Biochemist: The target is a HIT family protein from Nosocomiicoccus.

Target sequence: MNNELYEFIKNKDYHLIRESIYSIAILDKRPATKGHILVMPKMPIETFGDIDNKVVRGDLMALMHKVATKDMDKDYTIVCHNGESAGQTDSQVHFHFIPRDDKDNLNFDLPHDTSINVVEVLEDIKVKRAEKLK

Starting nanobody: EVQLVESGGGLVQPGGSLTLSCAASGFTVSDYVMAWYRQAPGKKRELVAGILPDGLTDYMDSVKGRFTISRDNAKNSVYLQMNSLRAEDTAVYYCATRSDDPNNLGLVWGQGTLVTVSS

A model of the two together, with the target as the first chain:
Amino acid sequence: MNNELYEFIKNKDYHLIRESIYSIAILDKRPATKGHILVMPKMPIETFGDIDNKVVRGDLMALMHKVATKDMDKDYTIVCHNGESAGQTDSQVHFHFIPRDDKDNLNFDLPHDTSINVVEVLEDIKVKRAEKLK
Amino acid sequence: EVQLVESGGGLVQPGGSLTLSCAASGFTVSDYVMAWYRQAPGKKRELVAGILPDGLTDYMDSVKGRFTISRDNAKNSVYLQMNSLRAEDTAVYYCATRSDDPNNLGLVWGQGTLVTVSS
């Protein structure tokens, strides 16, 4: 993975939308739609699950909510890729805020896999949880 | 008008203590993440401590156990209690928060208060 976003933060090489104590919202330099914003921690953190500090998580959520309520005019999609198989290409965790309209030609429709037994998956999860507690 | 005014800085010996104060006006401190930063001569400004609206606190590693950030909602003020001070704590200390002003895209800062730790 590259590390462009963290370097942009360090070098102040960005178009600022909003800043909080622990987080930043900037325009995406390669937007999917007009007004595409990235929201992320200022510290180098790879995935959402790696944000261990409760203060950083709380500040990030507050900034994301401010962007959602003040910087998105209508409908929007929020996306965060965590790990290479999920499409993460930058080593800095970031949330895409993508403005949407009927003509944007973006497809976020997820296929369904009817071969997955959801009840069996739940039981597998319960078994794995019990094993970890041992 | 949003304003932050720091006070309480001064000269102190190593191992001493100081309490910094940040008086806020134009907003309610308990609604915002509030923070203390510091800037030593020739260095970049660095985050020292933060406090969330719900009271959770965070500290830079070098001050953990020595510094305490706190808030007095009745006085609309934030404090930094600094104990066991060291020479490397010498800096101008700033109070900061998020701006909600569309004409100010960065943080809101106070004027700063100087702390000098010297024997």
């Amino acid at each position: 993975m590259n590390n462009e976003l963290y370097e942009f933060i360090k070098n102040k090489d960005y178009h600022l939308i909003r800043e909080s104590i622990y987080s930043i919202a900037i325009l995406d330099k390669r937007p999917a739609t007009k007004g595409h914003i990235l929201v992320m921690p200022k510290m180098p953190i790879e995935t959402f699950g790696d944000i261990d500090n409760k203060v950083v998580r709380g500040d990030l959520m507050a900034l994301m909510h401010k962007v959602a309520t003040k910087d998105m005019d209508k409908d929007y999609t929020i996306v965060c890729h965590n790990g290479e198989s999920a499409g993460q290409t930058d080593s800095q965790v970031h949330f895409h805020f993508i403005p949407r309209d009927d003509k944007d030609n973006l497809n976020f429709d997820l296929p369904h896999d009817t071969s997955i037994n959801v009840v069996e998956v739940l039981e597998d999860i319960k078994v794995k949880r019990a094993e970890k507690l041992k | 008008e949003v304003q932050l005014v720091e006070s309480g800085g001064g000269l102190v010996q190593p191992g001493g203590s100081l309490t910094l104060s940040c008086a806020a006006s134009g907003f309610t401190v308990s609604d915002y993440v509030m923070a203390w930063y510091r800037q030593a001569p020739g260095k970049k400004r660095e985050l020292v401590a933060g406090i969330l609206p719900d009271g959770l606190t965070d500290y830079m590693d070098s001050v953990k156990g020595r510094f305490t950030i706190s808030r007095d909602n009745a006085k609309n003020s934030v404090y930094l209690q600094m104990n066991s001070l060291r020479a490397e704590d010498t800096a101008v200390y700033y109070c900061a928060t998020r701006s909600d002003d569309p004409n100010n895209l960065g943080l809101v800062w106070g004027q700063g208060t100087l702390v000098t730790v010297s024997s």

Structural biologist: All the structures and binding outcomes here are computed, not measured.

Biochemist: Numbering sequentially along each chain, the first trial is G50->D/D100->S in the binder. G50 in CDR2 grazes target Y22, and D100 in CDR3 forms a salt bridge with target K66. What outcome would you anticipate?

Structural biologist: A large decline in predicted binding, with no reliable pose. Burying a charge or losing the salt bridge could be responsible, but the two aren't separated.

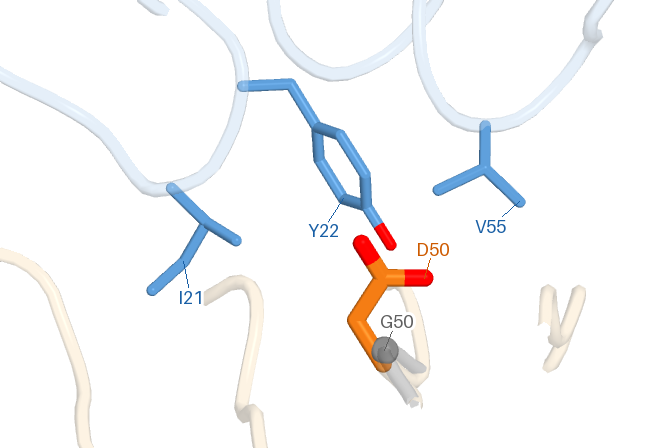
G50->D overlaid on the earlier pose, with the old residue gray, the new one orange, and target I21, Y22 and V55 blue. Dashes in these pictures mark polar contacts in a single prediction; the text counts only contacts that most of the models share.

Biochemist: Take L56->D/D58->G/R98->T. In CDR2, L56 rests against target K54, while D58 hydrogen-bonds to target N53 and touches V55. In CDR3, R98 meets target S20, near K66. Does binding drop?

Structural biologist: Yes, it is predicted to drop. The new contacts are uncertain, though stripping away the CDR2 contacts may outweigh any relief of repulsion from K66.

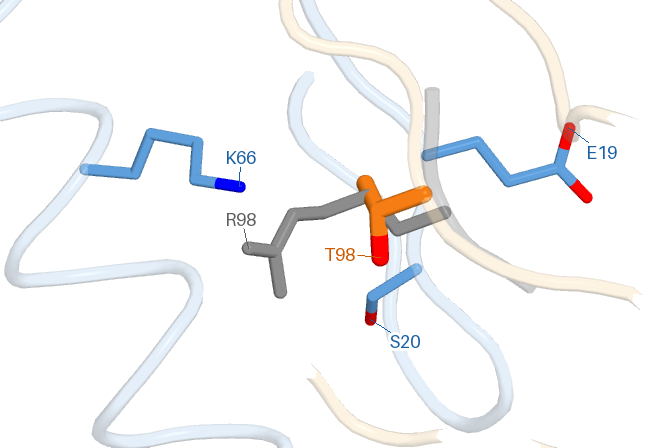
R98->T with target E19, S20 and K66.

Biochemist: What's the verdict on D58->E alone, at that contact with target N53 and V55?

Structural biologist: Unfavorable: weaker predicted binding, and no dependable pose. Glutamate keeps the charge but adds a methylene, so reach may matter here.

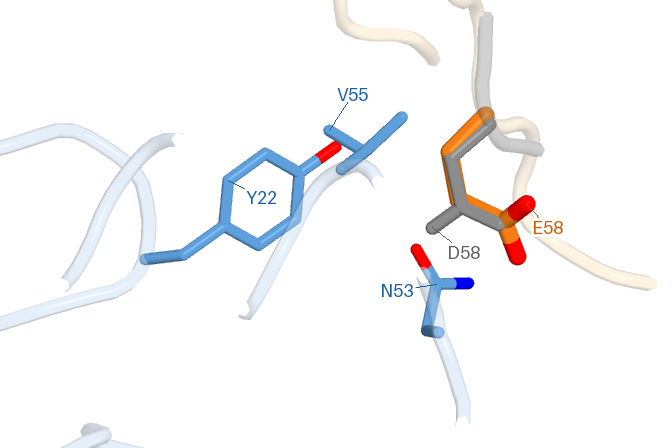
D58->E with target Y22, N53 and V55.

Biochemist: Will A35->M/D58->N/G106->N engage the target more strongly? A35 in CDR1 sits against target I21, D58 bonds to target N53, and G106 in CDR3 skims target L16 and E19.

Structural biologist: No, far less strongly in the prediction, which can't place the binder confidently. Methionine may crowd I21, but either asparagine could also contribute.

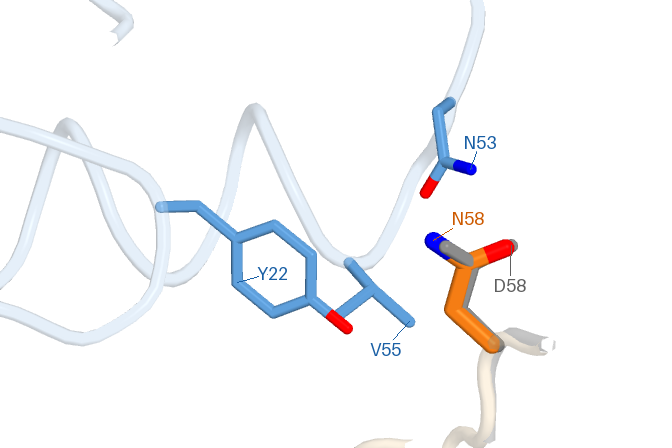
D58->N overlaid on the earlier pose, with target Y22, N53 and V55.

Biochemist: Would L52->F/L56->T/L107->I hurt the grip? In CDR2, L52 contacts target V55 and L56 target K54; L107 in CDR3 lies along target E19, S20 and I21.

Structural biologist: Yes, modelled binding weakens sharply, leaving no trustworthy pose. One or more of these sites may depend on leucine's shape.

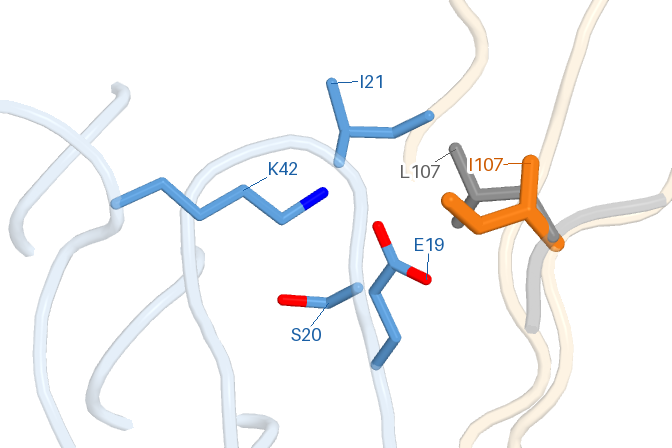
L107->I overlaid on the earlier pose, with target E19, S20, I21 and K42.

Biochemist: What would you expect from D58->L, replacing the aspartate beside target N53 and V55?

Structural biologist: A steep predicted decline, with the contacts unresolved. Leucine's side chain cannot hydrogen-bond to N53. Together with glutamate's result, that suggests a need for something both short and polar.

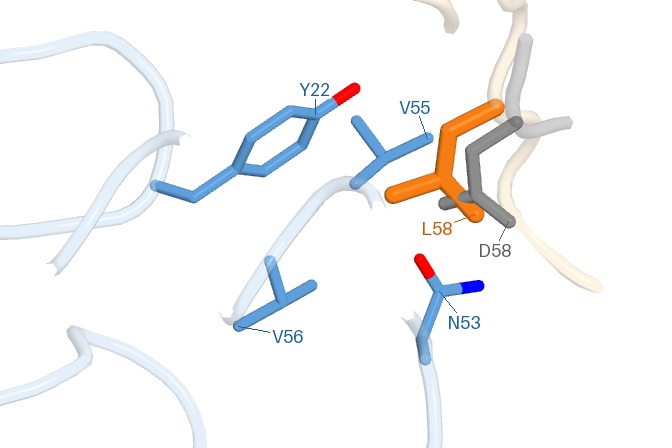
D58->L with target Y22, N53, V55 and V56.

Biochemist: Judge L52->F by itself, where leucine leans on target V55. Does binding drop?

Structural biologist: Yes, computed binding drops, though less than when L56 and L107 change too. No clear pose emerges, but the ring may be too bulky.

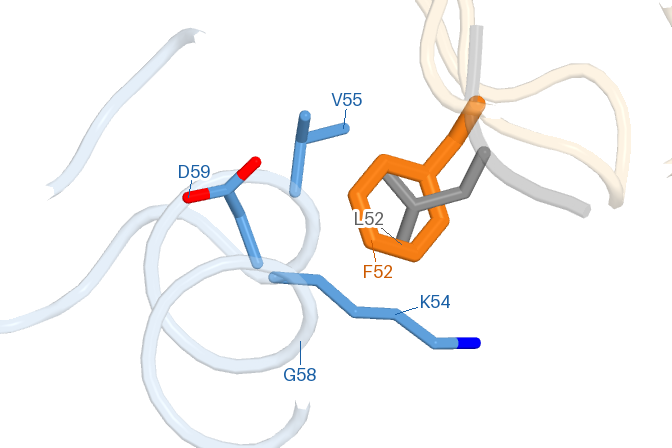
L52->F with target K54, V55, G58 and D59.

Biochemist: What's the verdict on L105->F/L107->Y in CDR3? L105 touches target L16, and L107 covers target E19 through I21.

Structural biologist: Unfavorable: much weaker predicted binding, without a convincing pose. Perhaps at least one ring keeps the loop from lying close to the target.

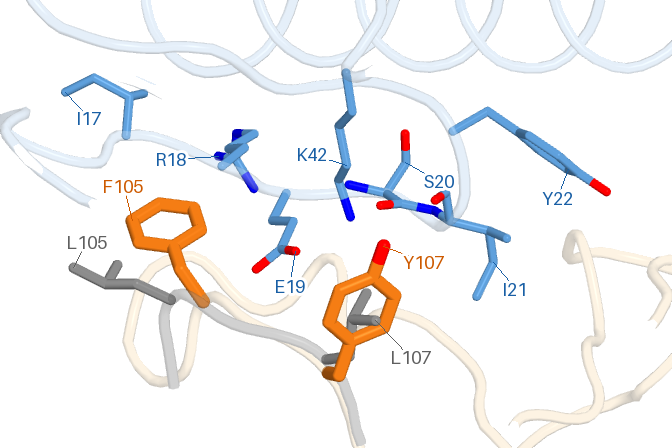
L105->F/L107->Y overlaid on the earlier pose, with target I17 through Y22 and K42.

Biochemist: Binder R98 touches target S20 and sits near the similarly charged K66. Will R98->D engage the target more strongly?

Structural biologist: Yes, more strongly by prediction, and it replaces the starting design as the running best. D98 keeps the S20 contact and forms a salt bridge with K66, while binder D58 gains a hydrogen bond to target Y22. Turning repulsion into attraction probably explains the gain.

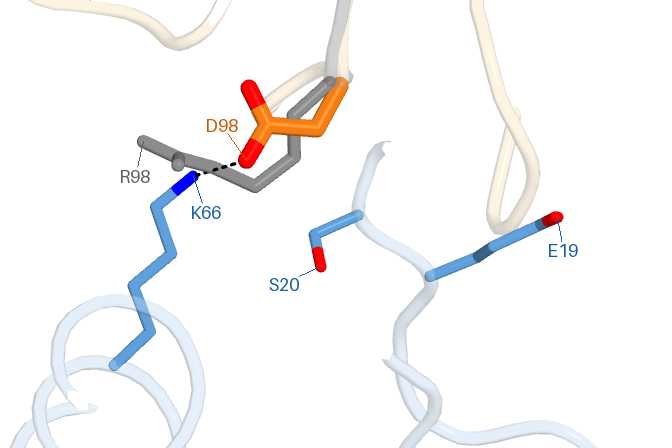
R98->D with target E19, S20 and K66.

Biochemist: Would adding G50->Y hurt the grip? That glycine only brushes target Y22.

Structural biologist: Yes, binding is expected to weaken greatly, and the pose becomes uncertain. As with the earlier aspartate, there may be too little room for a side chain.

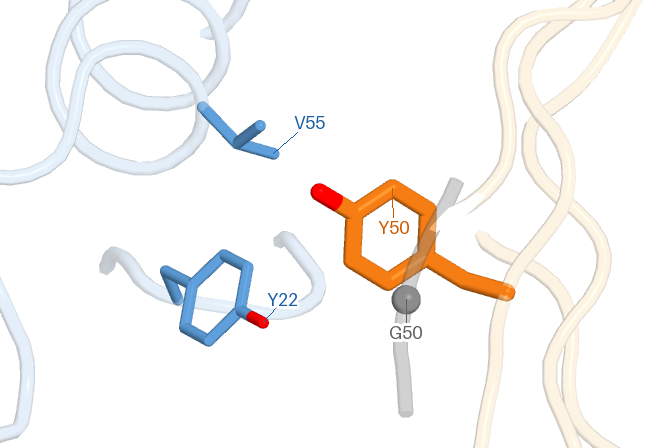
G50->Y with target Y22 and V55.

Biochemist: What do you anticipate from V33->G/D101->T/N104->Y? V33 in CDR1 contacts target I21 and D59; the two CDR3 residues have no lasting target contact.

Structural biologist: A predicted improvement, so all three join the running best. G33 hardly reaches I21, and T101 and Y104 have no steady partners. Binder L52 gains contact with target Y22. Binder D98 now hydrogen-bonds to the backbone of target I21, but loses its K66 bridge and nears the target's negative D59. Binder D58 loses its bond to target Y22, and binder L107 its contact with I21. Removing valine might let the interface resettle, but no single substitution can be credited.

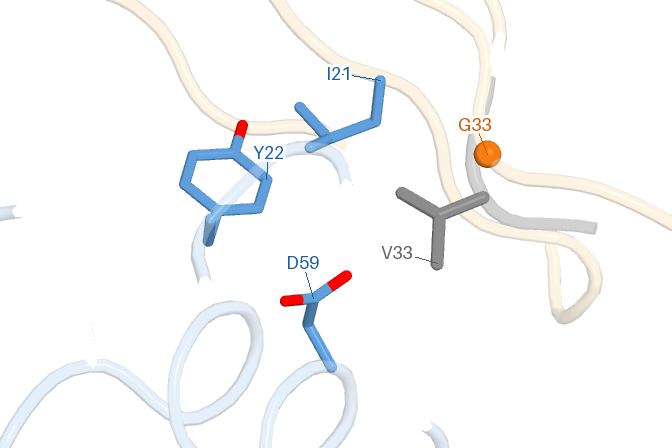
V33->G with target I21, Y22 and D59.

Biochemist: Judge P102->D, at a CDR3 proline with no stable target contact. Does binding drop?

Structural biologist: No, predicted binding holds steady, and the running best keeps proline. D102 forms a salt bridge with target R18, but binder L105 loses target L16, and binder L107 loses a backbone hydrogen bond with target E19. The gain and losses may cancel.

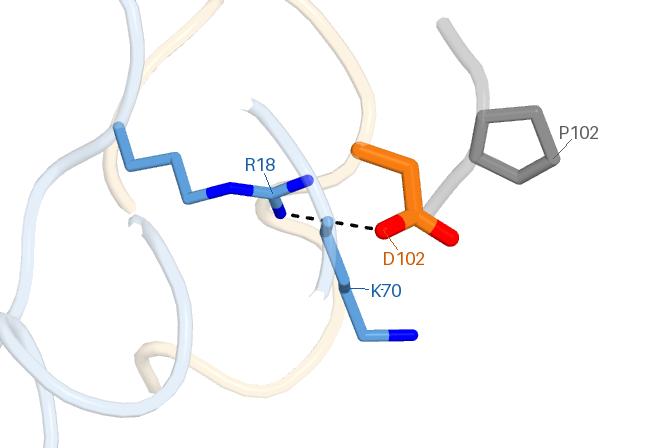
P102->D with target R18 and K70, the earlier binder overlaid on the new pose.

Biochemist: What's the verdict on D54->N? This CDR2 aspartate has no consistent target partner.

Structural biologist: Indifferent: no real predicted change, so it isn't kept. Asparagine finds no partner either, which probably explains why the charge matters little.

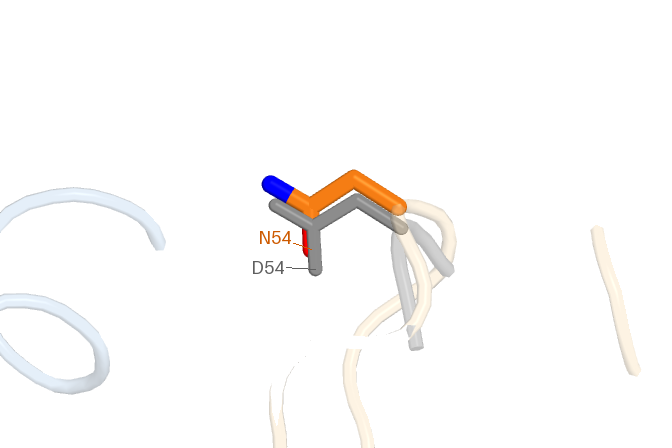
D54->N, with no target residue near enough to draw.

Biochemist: Will D98->W engage the target more strongly? D98 touches target S20, bonds to the I21 backbone and lies near D59.

Structural biologist: No, far less strongly as modelled, with no credible pose. Tryptophan probably overfills the site, and it cannot accept a hydrogen bond as aspartate does.

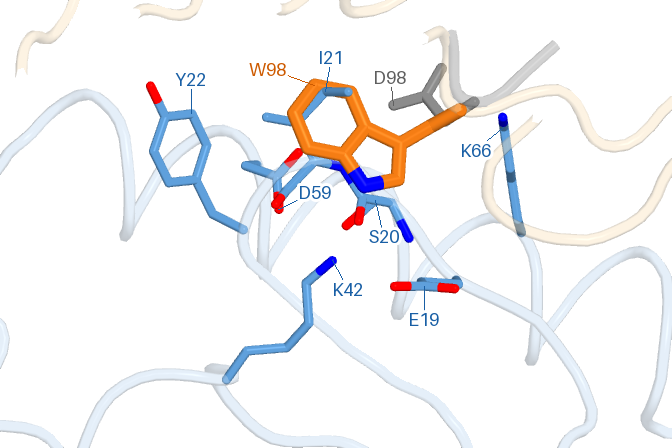
D98->W overlaid on the earlier pose, with target residues including S20, I21, D59 and K66.

Biochemist: Would Y32->A/L105->N hurt the grip? Y32 in CDR1 just reaches target K66. L105 rests on target L16 and shares a backbone-to-backbone hydrogen bond with target E19.

Structural biologist: No, the predicted grip improves, and both substitutions are kept. A32 makes no steady contact. N105 preserves leucine's contacts, adds one with target I17, and hydrogen-bonds to the backbone of target L16. An amide may suit that exposed backbone, though removing tyrosine could also help.

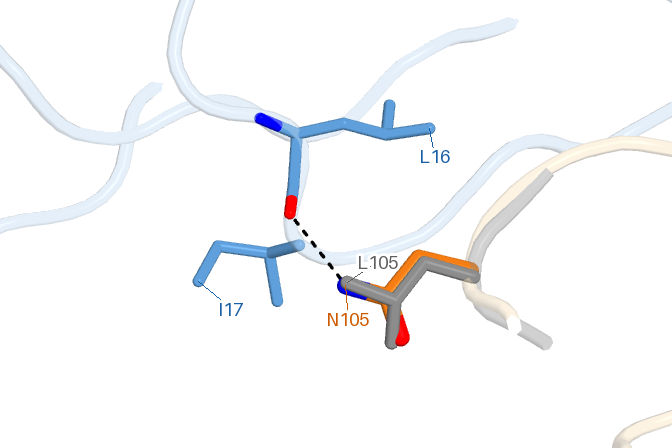
L105->N with target L16 and I17.

Biochemist: Which design is best overall?

Structural biologist: The one carrying Y32->A/V33->G/R98->D/D101->T/N104->Y/L105->N. Its predicted binding is far better than the starting design's, and its interface is modelled with confidence.

Final sequence: EVQLVESGGGLVQPGGSLTLSCAASGFTVSDAGMAWYRQAPGKKRELVAGILPDGLTDYMDSVKGRFTISRDNAKNSVYLQMNSLRAEDTAVYYCATDSDTPNYNGLVWGQGTLVTVSS

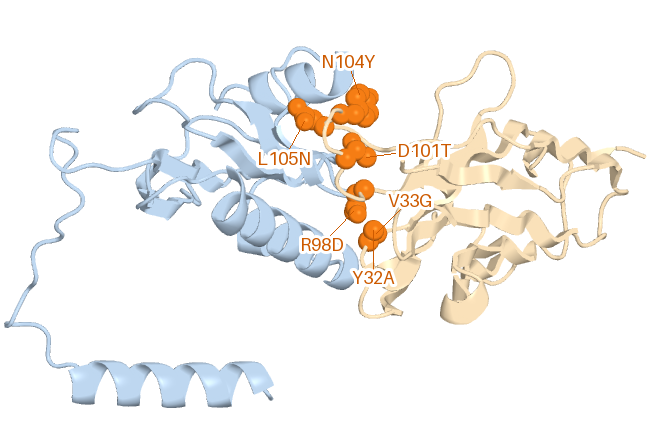
The final complex, with the target pale blue, the binder pale orange, and side chains that differ from the start as orange spheres.

Biochemist: So what does this target want from a binder?

Structural biologist: The predictions favor modestly sized nonpolar side chains over the target's I21, Y22, K54 and V55. Binder A35 meets I21, framework L47 covers I21 and Y22, L52 spans Y22, V55 and target D59, and L56 rests on K54.

Around that patch, they favor short polar side chains. Binder D58 bonds to target N53, D98 to the target's I21 backbone, and D100 forms salt bridges with target R18, K66 and K70. Binder N105 and L107 follow the target from L16 to S20, combining packing with backbone hydrogen bonds. Small residues at binder positions 32 and 33 also fit, although they, like N105, appear only in combined substitutions.

The predictions argue against arginine or tryptophan at binder position 98, glutamate or leucine at 58, and aromatic rings at 50, at 52, or at 105 and 107 together. They also suggest that an extra salt bridge at the rim buys little if existing contacts are lost along the way.